# Redesigning an antibody Fv against ThiS

The target is the thiamine biosynthesis protein ThiS from Methanobacterium.

Target sequence: MEMKINIKGQETKDLKINSSSVKDVLQELDINSTEVVVKKDGIIIHEDHILNNEDEITVIKVVFGG

Starting Fv, numbered sequentially along each chain: VH: QVQLVQSGAEVKKPGASVKVSCKASGYSFLIFAISWVRQAPGQGLEWMGWIDTSSGDTNYAQKLQGRVTMTTDTSTSTAYMELRSLRSDDTAVYYCARSFTFLILRFSLWGRGTLVTVSS VL: DIQMTQSPSSVSASVGDRVTITCRASQGIYNALAWYQQKPGKAPKLLIYAASHLKSGVPSRFSGSGSGTDFTLTISSLQPEDFATYYCQQYLTDPATFGGGTKVEIK

The two are predicted to dock like this:
Amino acid sequence: MEMKINIKGQETKDLKINSSSVKDVLQELDINSTEVVVKKDGIIIHEDHILNNEDEITVIKVVFGG
Amino acid sequence: QVQLVQSGAEVKKPGASVKVSCKASGYSFLIFAISWVRQAPGQGLEWMGWIDTSSGDTNYAQKLQGRVTMTTDTSTSTAYMELRSLRSDDTAVYYCARSFTFLILRFSLWGRGTLVTVSS
Amino acid sequence: DIQMTQSPSSVSASVGDRVTITCRASQGIYNALAWYQQKPGKAPKLLIYAASHLKSGVPSRFSGSGSGTDFTLTISSLQPEDFATYYCQQYLTDPATFGGGTKVEIK
């Protein structure tokens, strides 16, 4: 699957990946879904959301606790 | 194989420079940031800085500002760290380490380390 | 910069012991805390991130807890392969900073 990823505050990057769920895509990127919020088309999407070829997601760092 | 392969050990005199390489393989080099972390013999870990492999932007530890340069060669998926004006207290093992972004600086993948010895 | 203070600096323990290591941040870091294991001559290995999340493949005898300024790494039943030095590290802000380490030794 070929898609685009934008980490807020950075340039959009091309990603070639074998996973399709948001959770699995994040795991291939060494991110736990509890550390980020993922948006597609301006809408927050759940980690179980299935991504398709040519999709673009935005990843936003979050923290909690303290 | 997902790995970071570092150049070999170096022996330097005070005042010299060293340039350590870190070749990435098995993953998309431009997606991840590279940090350099050093460890003096018998001591803890000291973060030296990061490089964003896609933009070339860097951020260096204040202690090393002016003496360190981090670069990449995207055609060979290789990161470099150069430390100039070496002193004896720069003797350390130098690691490269990968994080997803420079905004989440935790390191799941490390090189094996490069020993740099600075002695007169 | 955020200073990370680890205690104790060393622990003598036997196989099967419960080992607890603490880490204190000089200011609140929420849950942006990682733990690493390092054996002599090897690179550090990430064990725990986000204070309490085990990295894939890390044994369940390892656990992390805490938030804000006070954090704990616990090994519930020490195994022979767990004799190593452990480091905490905050990743809330630049510069990334590490604790001074805790060496876990054979008693």

All structures and binding effects described here are computed predictions, not experimental measurements.

## Round 1: VH Leu103

VH Leu103 to Phe alters a CDR-H3 residue whose backbone hydrogen-bonds to target Lys61. The variant ranks about the same, so the starting design remains the current lead. Phe keeps the hydrogen bond and rests against target Ile7 and Lys61, but the extra contact brings no evident benefit here.

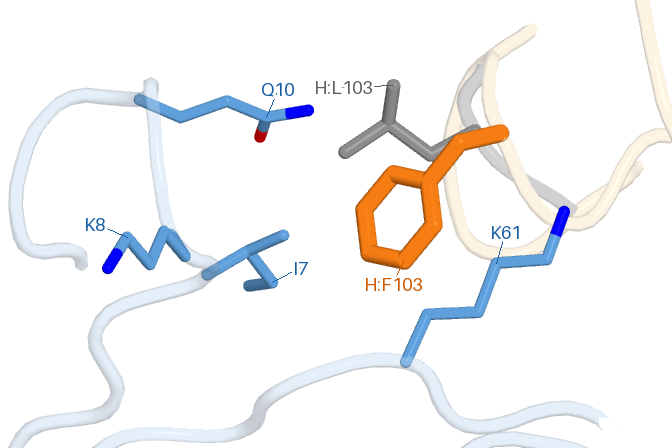
VH Leu103 to Phe near target Ile7, Lys8, Gln10 and Lys61, with the old side chain gray, the new one orange and target residues blue. Only one of the repeated predictions is pictured each time, with dashes for its possible hydrogen bonds; some don't hold up in repeat predictions, and the text doesn't count them.

## Round 2: VH Ile31 and VL Tyr49

VH Ile31 to Val comes with VL Tyr49 to Gln. In CDR-H1, Ile31 touches target Lys13 and Leu15 and makes a backbone hydrogen bond to Lys13. Framework Tyr49 lies against target Asn32 and Glu35, hydrogen-bonding to the former.

The pair is predicted to bind better and becomes the current lead. Val31 only grazes the target, and Gln49 keeps contact with Asn32. Elsewhere, VH Arg98 gains a salt bridge to target Asp30, and VH Phe100 reaches target Ile5. Smaller side chains may let CDR-H3 settle more closely, though neither substitution can be credited alone.

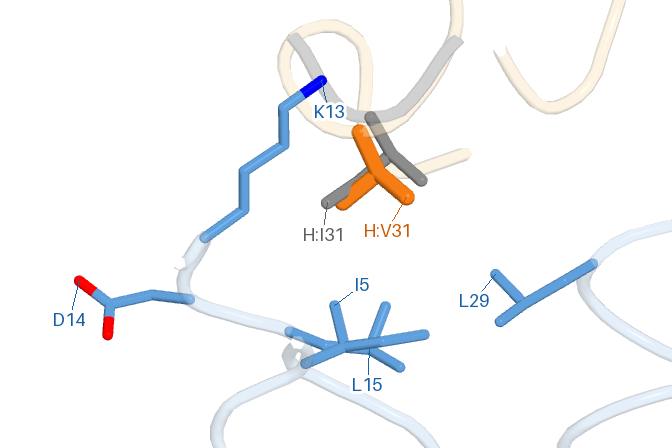
VH Ile31 to Val near target Ile5, Lys13, Asp14, Leu15 and Leu29.

## Round 3: VH Phe32 and Leu103

VH Phe32 to Val changes the CDR-H1 ring touching target Leu29. VH Leu103 to Gly removes a side chain that now meets target Gln10, at the residue bonded to Lys61.

This variant ranks far worse and is dropped. The model cannot place it reliably on the target. Lost hydrophobic bulk and a more flexible CDR-H3 are both plausible causes.

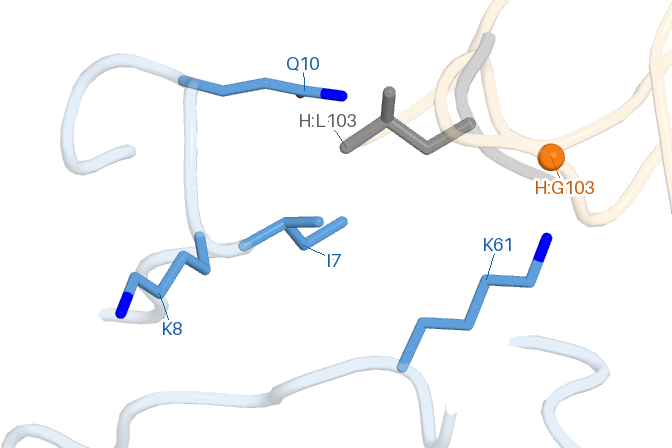
VH Leu103 to Gly near target Ile7, Lys8, Gln10 and Lys61.

## Round 4: VL Tyr30

VL Tyr30 to Ile replaces a CDR-L1 ring lying along target Val63, Phe64 and Gly65. Predicted binding is essentially unchanged, and the current lead stays.

Ile30 retains only Phe64, which VL Asn31 stops contacting. Gains elsewhere, including a hydrogen bond from VH Ser28 to the target Lys16 backbone, may compensate. The target's tail does not seem to require an aromatic partner here.

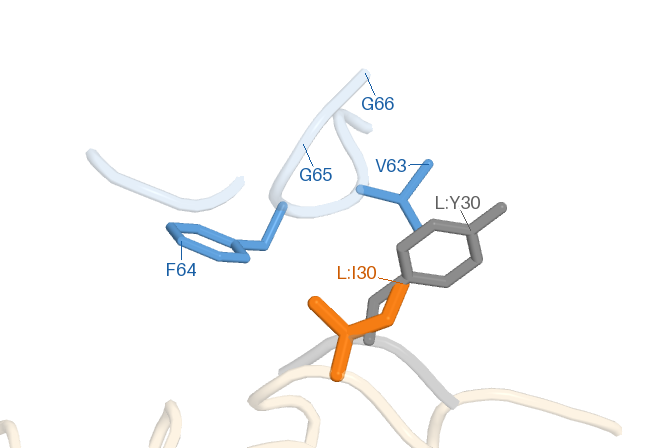
VL Tyr30 to Ile near target Val63, Phe64, Gly65 and Gly66.

## Round 5: VH Phe32 and VL Gln49

VH Phe32 to Val, at the contact with target Leu29, is now combined with VL Gln49 to Leu, beside target Asn32. The combination is predicted to weaken binding and is not kept.

Val32 makes no lasting contact. Leu49 touches target Asn32 and Glu35, while VL Ala50 loses Glu35. Valine is probably too short to replace the ring, and leucine cannot hydrogen-bond through its side chain to these polar neighbors. Either could contribute.

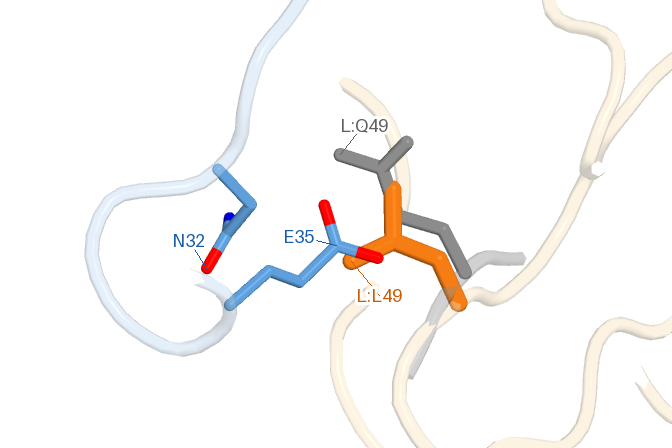
VL Gln49 to Leu near target Asn32 and Glu35.

## Round 6: VH Ser28 and Arg106

VH Ser28 to Asp is paired with VH Arg106 to Ile. Ser28, in CDR-H1, brushes target Leu15 and Lys16. Arg106, in CDR-H3, forms a salt bridge with target Glu35 and a hydrogen bond to the Asp30 backbone.

By the model, this variant is far less likely to bind, and it is discarded. No dependable binding pose emerges. Removing arginine from an acidic patch is the likelier cause, although Asp28 may share the blame.

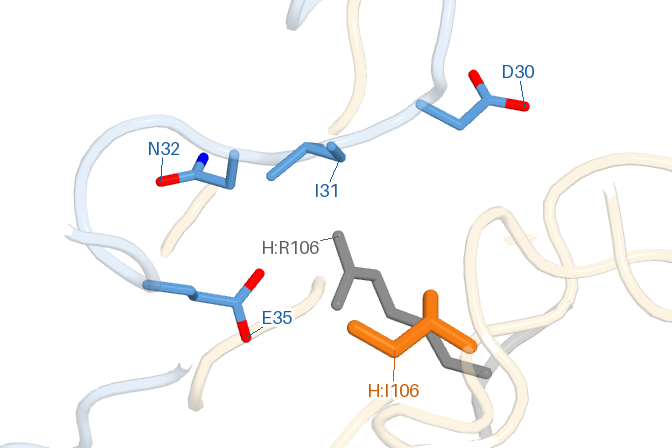
VH Arg106 to Ile, with the variant laid onto the earlier design's pose, near target Asp30, Ile31, Asn32 and Glu35.

## Round 7: VH Phe100 and VL His53

VH Phe100 to Ile changes a CDR-H3 ring nestled among target Ile5, Ile7, Leu29 and Ile31. Alongside it, VL His53 to Leu changes a CDR-L2 residue touching target Asn32 and Thr34.

The result ranks worse, leaving the current lead in place. Ile100 reaches only Leu29 and Ile31, and Leu53 only Asn32. VH Asp52 also ends up near the like-charged target Glu11. Incomplete filling of the hydrophobic patch may explain part of the decline.

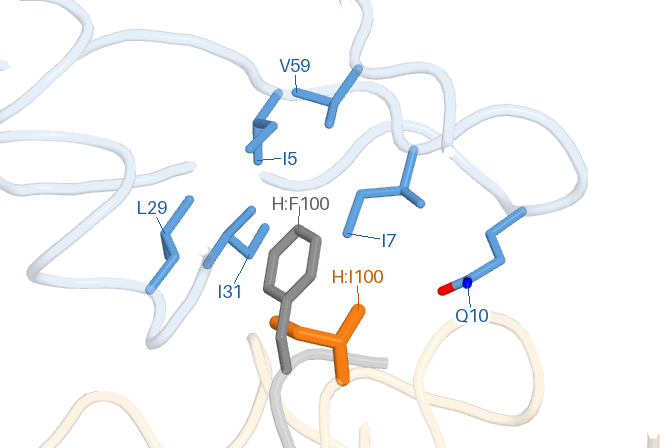
VH Phe100 to Ile near target Ile5, Ile7, Gln10, Leu29, Ile31 and Val59.

## Round 8: VH Phe102

VH Phe102 to Thr replaces a CDR-H3 ring resting against target Gln10. The ranking hardly moves, and the substitution is not carried forward. Thr102 hydrogen-bonds to Gln10, apparently an even trade, which suggests that the ring contributes little in this pose.

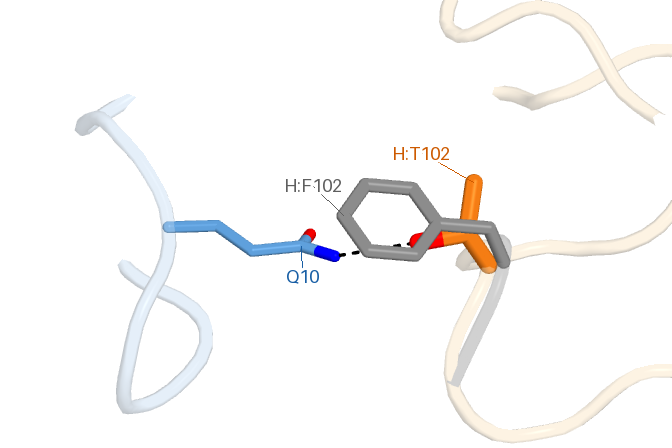
VH Phe102 to Thr beside target Gln10.

## Round 9: VH Leu103

VH Leu103 to Ala shortens the residue that touches target Gln10 and makes a backbone hydrogen bond to Lys61. This is predicted to impair binding severely, so Leu stays.

The pose shifts, and Ala103 has no persistent partner. VH Phe100 loses target Leu29, VH Thr101 loses Ile7, and VH Asp52 loses its salt bridge to Lys13. Alanine can still form backbone hydrogen bonds, so a large side chain is probably needed to hold the loop in place, consistent with the glycine variant in round 3.

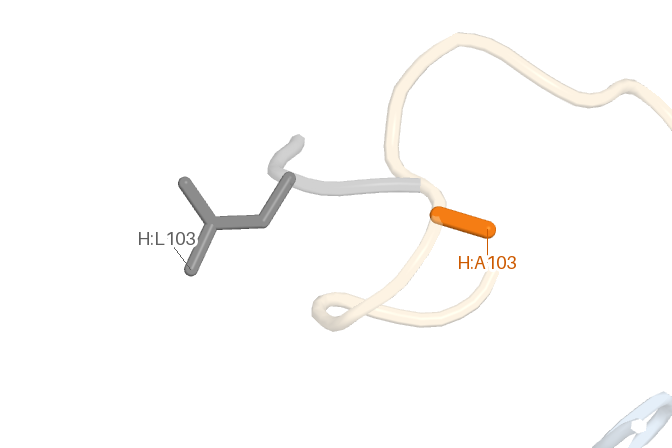
VH Leu103 to Ala, with the old binder laid onto the new pose and no target residue close enough to be drawn.

## Round 10: VH Leu103

VH Leu103 to Phe returns, this time in a design carrying VH Val31 and VL Gln49, where Leu103 contacts target Gln10 and Lys61. The variant is predicted to bind better and becomes the current lead.

Phe103 touches target Ile7 and Lys61 and keeps the backbone hydrogen bond. VH Ser28 gains a bond to the target Lys16 backbone, while VH Phe100 loses Ile5 and Leu29. The new ring's contacts match those in round 1, so they do not explain the different outcome. Its value may depend on the surrounding substitutions.

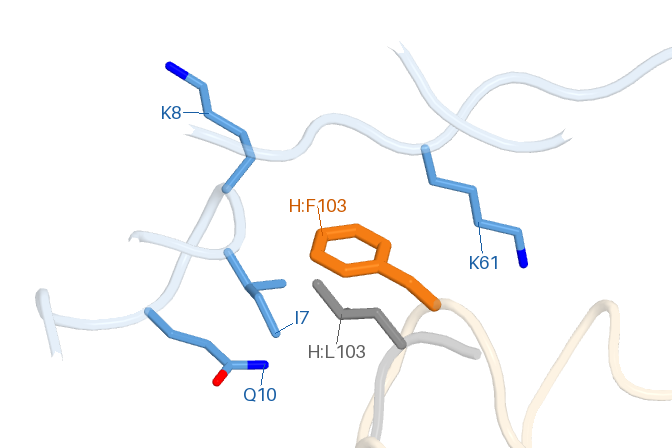
VH Leu103 to Phe near target Ile7, Lys8, Gln10 and Lys61.

## Round 11: VH Ser28 and Asp52

VH Ser28 to Gln accompanies VH Asp52 to Leu. Ser28 touches target Leu15 and hydrogen-bonds to the Lys16 backbone, while Asp52, in CDR-H2, forms a salt bridge with target Lys13.

Binding is predicted to weaken, and both are set aside. Gln28 preserves the hydrogen bond, but Leu52 finds no stable partner, and VH Leu30 loses its backbone bond to Lys13. The weakened hold on that lysine is a likely cause.

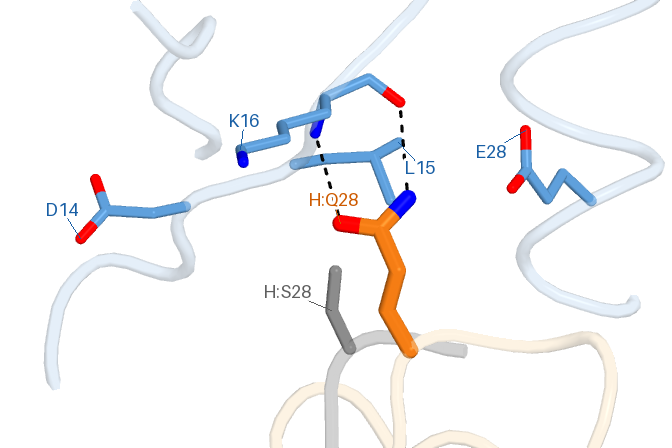
VH Ser28 to Gln near target Asp14, Leu15, Lys16 and Glu28.

## Round 12: VH Thr101 and Phe102

VH Thr101 to Pro and VH Phe102 to Leu change adjacent CDR-H3 residues. Thr101 hydrogen-bonds to target Gln10, which Phe102 now only skims.

Together they are predicted to improve binding, giving a new current lead. Pro101 sits against target Ile7 and Gln10. Leu102 reaches target Ile7, Val59 and Lys61, with a backbone hydrogen bond to Lys61. VH Phe103 leaves Ile7, and VH Asp52 trades its Lys13 salt bridge for a hydrogen bond to Gln10. Proline may stiffen the loop in a shape that turns leucine toward the hydrophobic surface, but their separate effects are unknown.

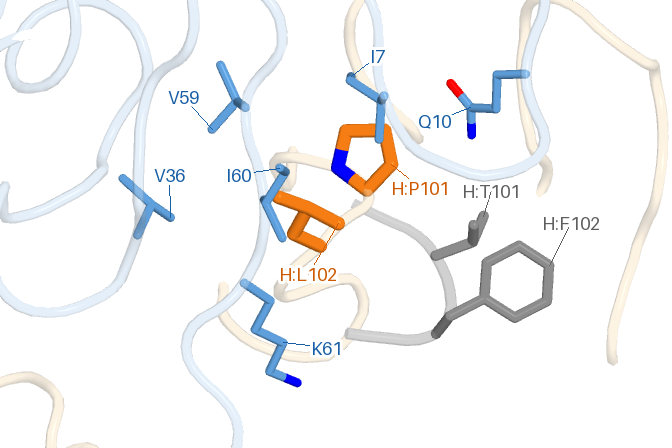
VH Thr101 to Pro and Phe102 to Leu, with the old binder laid onto the new pose, near target Ile7, Gln10, Val36, Val59, Ile60 and Lys61.

## Round 13: VH Asp52 and Arg98

VH Asp52 to Gln alters the partner of target Gln10. VH Arg98 to Pro replaces a CDR-H3 residue that forms a salt bridge with target Asp30 and hydrogen-bonds to the Glu28 backbone.

The variant ranks far worse and is rejected. Neither new residue holds a contact, the pose moves, and VH Ser28 and Val31 lose contacts too. Proline removes the positive charge and may also distort the base of the loop, though Gln52 could contribute.

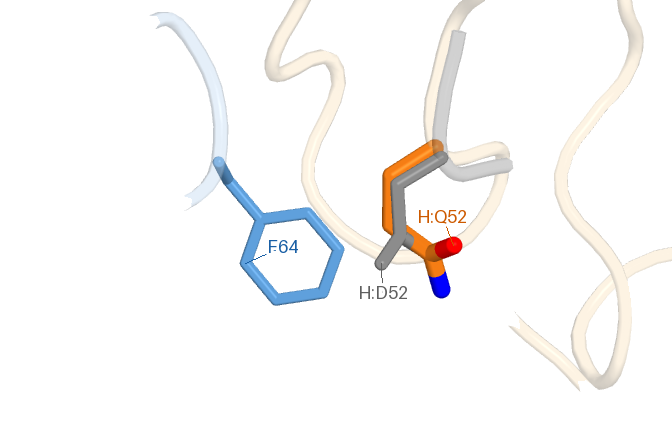
VH Asp52 to Gln, with the old binder laid onto the new pose and target Phe64 drawn.

## Round 14: VH Phe100 and Ser108

VH Phe100 to Leu is combined with VH Ser108 to Arg. Phe100 again contacts target Ile5, Ile7, Leu29 and Ile31, and Ser108, in CDR-H3, hydrogen-bonds to target Asp30.

This pair is predicted to bind much worse, and the current lead stands. Arg108 forms a salt bridge with Asp30, but Leu100 makes only glancing contact with Leu29, and VH Arg98 loses its bond to the target Glu28 backbone. As in round 7, an aliphatic side chain seems unable to replace the ring, although a second arginine might also crowd the site.

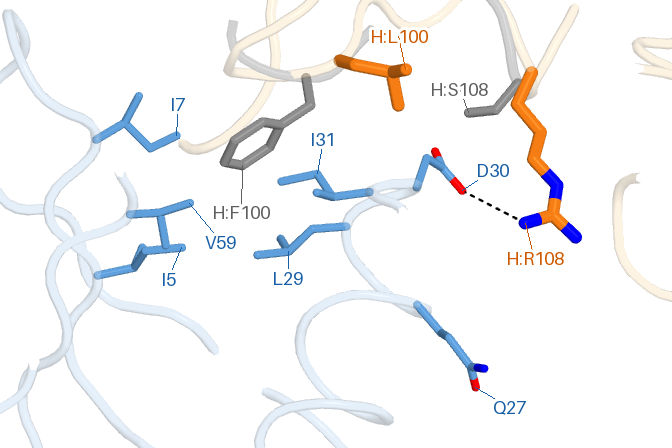
VH Phe100 to Leu and Ser108 to Arg near target Ile5, Ile7, Gln27, Leu29, Asp30, Ile31 and Val59.

## Round 15: VH Arg98 and Pro101

VH Arg98 to Asn changes the partner of target Glu28 and Asp30, while VH Pro101 to Leu changes the residue against target Ile7 and Gln10. By the model, the variant is much less likely to bind, so neither is kept.

The pose shifts, Asn98 has no consistent contact, and Leu101 retains only Ile7. Together with round 13, this points to the arginine's charge and reach, though losing proline's rigidity may matter too.

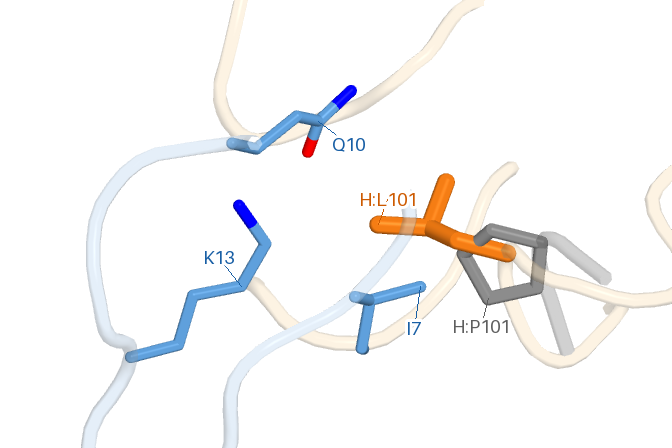
VH Pro101 to Leu near target Ile7, Gln10 and Lys13.

## Round 16: VH Ser28 and Ser108

VH Ser28 to Gly and VH Ser108 to Ala remove hydroxyl groups from residues that hydrogen-bond to the target's Lys16 backbone and Asp30, respectively. The design ranks about level with the current lead, which is retained.

Gly28 falls out of contact, while Ala108 still touches Asp30 without bonding to it. These hydrogen bonds appear dispensable, perhaps because water can replace them or because small gains elsewhere, such as VH Val31 meeting target Leu15, offset them.

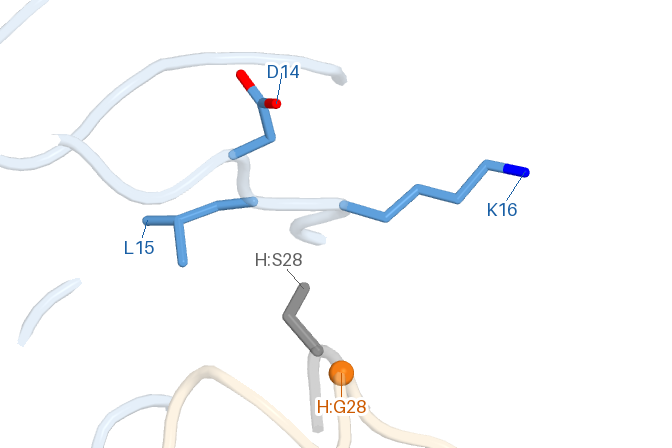
VH Ser28 to Gly near target Asp14, Leu15 and Lys16.

## Round 17: VH Phe32 and VL His53

VH Phe32 to Arg and VL His53 to Arg replace residues touching target Leu29 and Asn32, respectively. The pair is predicted to weaken binding greatly and is not adopted.

Arg32 forms a salt bridge with target Asp30, and Arg53 forms one with Glu35. However, the Leu29 contact disappears, and VH Ser28, Leu30 and Val31 lose contacts with target Leu15 or Lys13. The new charge pairs probably cannot make up for a loosened CDR-H1.

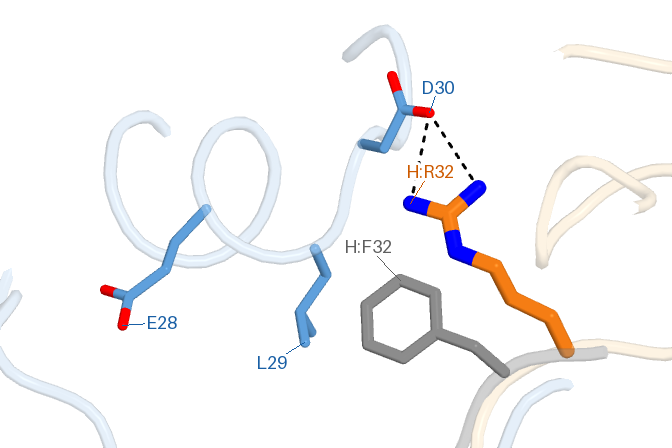
VH Phe32 to Arg near target Glu28, Leu29 and Asp30.

## The resulting design

The best design is the lead from round 12. It ranks far better than the start and has a confidently predicted interface. It carries VH Ile31 to Val, Thr101 to Pro, Phe102 to Leu and Leu103 to Phe, plus VL Tyr49 to Gln.

Final sequence: VH: QVQLVQSGAEVKKPGASVKVSCKASGYSFLVFAISWVRQAPGQGLEWMGWIDTSSGDTNYAQKLQGRVTMTTDTSTSTAYMELRSLRSDDTAVYYCARSFPLFILRFSLWGRGTLVTVSS VL: DIQMTQSPSSVSASVGDRVTITCRASQGIYNALAWYQQKPGKAPKLLIQAASHLKSGVPSRFSGSGSGTDFTLTISSLQPEDFATYYCQQYLTDPATFGGGTKVEIK

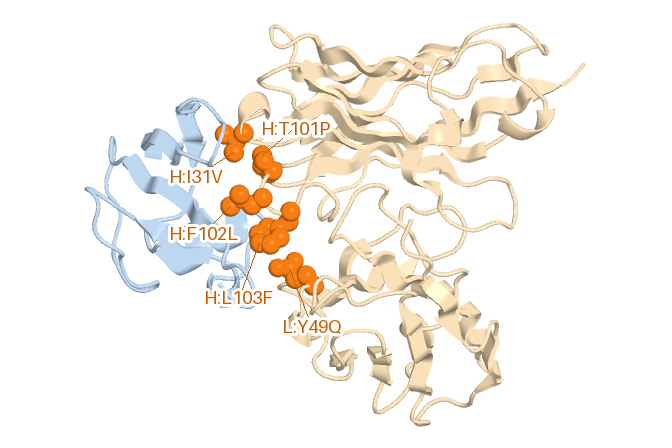
The whole final complex, with the target pale blue, the binder pale orange and side chains that differ from the start shown as orange spheres.

## What this target wants from a binder

The predictions favor a bulky, hydrophobic CDR-H3. VH Phe100 covers target Ile5, Ile7, Leu29 and Ile31, while the Pro101 and Leu102 pair extends the contact to Gln10, Val59 and Lys61. VH position 103 needs a large side chain, with Phe finally lying against target Ile31, Glu35, Val36 and Lys61. VH Phe32 adds a ring against target Leu29.

Around this core, the predictions favor VH Arg98 and Arg106 facing target Asp30 and Glu35, VH Asp52 near target Gln10 and Lys13, and a polar Gln at VL 49, which ends up hydrogen-bonding to target Glu35. These preferences come from paired substitutions, so they are less certain individually. VH 28, VH 108 and VL 30 tolerate at least some change.

The predictions argue against shrinking VH 103, replacing the rings at VH 32 and 100, or removing either arginine. They also discourage giving up hydrophobic contact while adding salt bridges, since both variants that did so are predicted to bind much worse.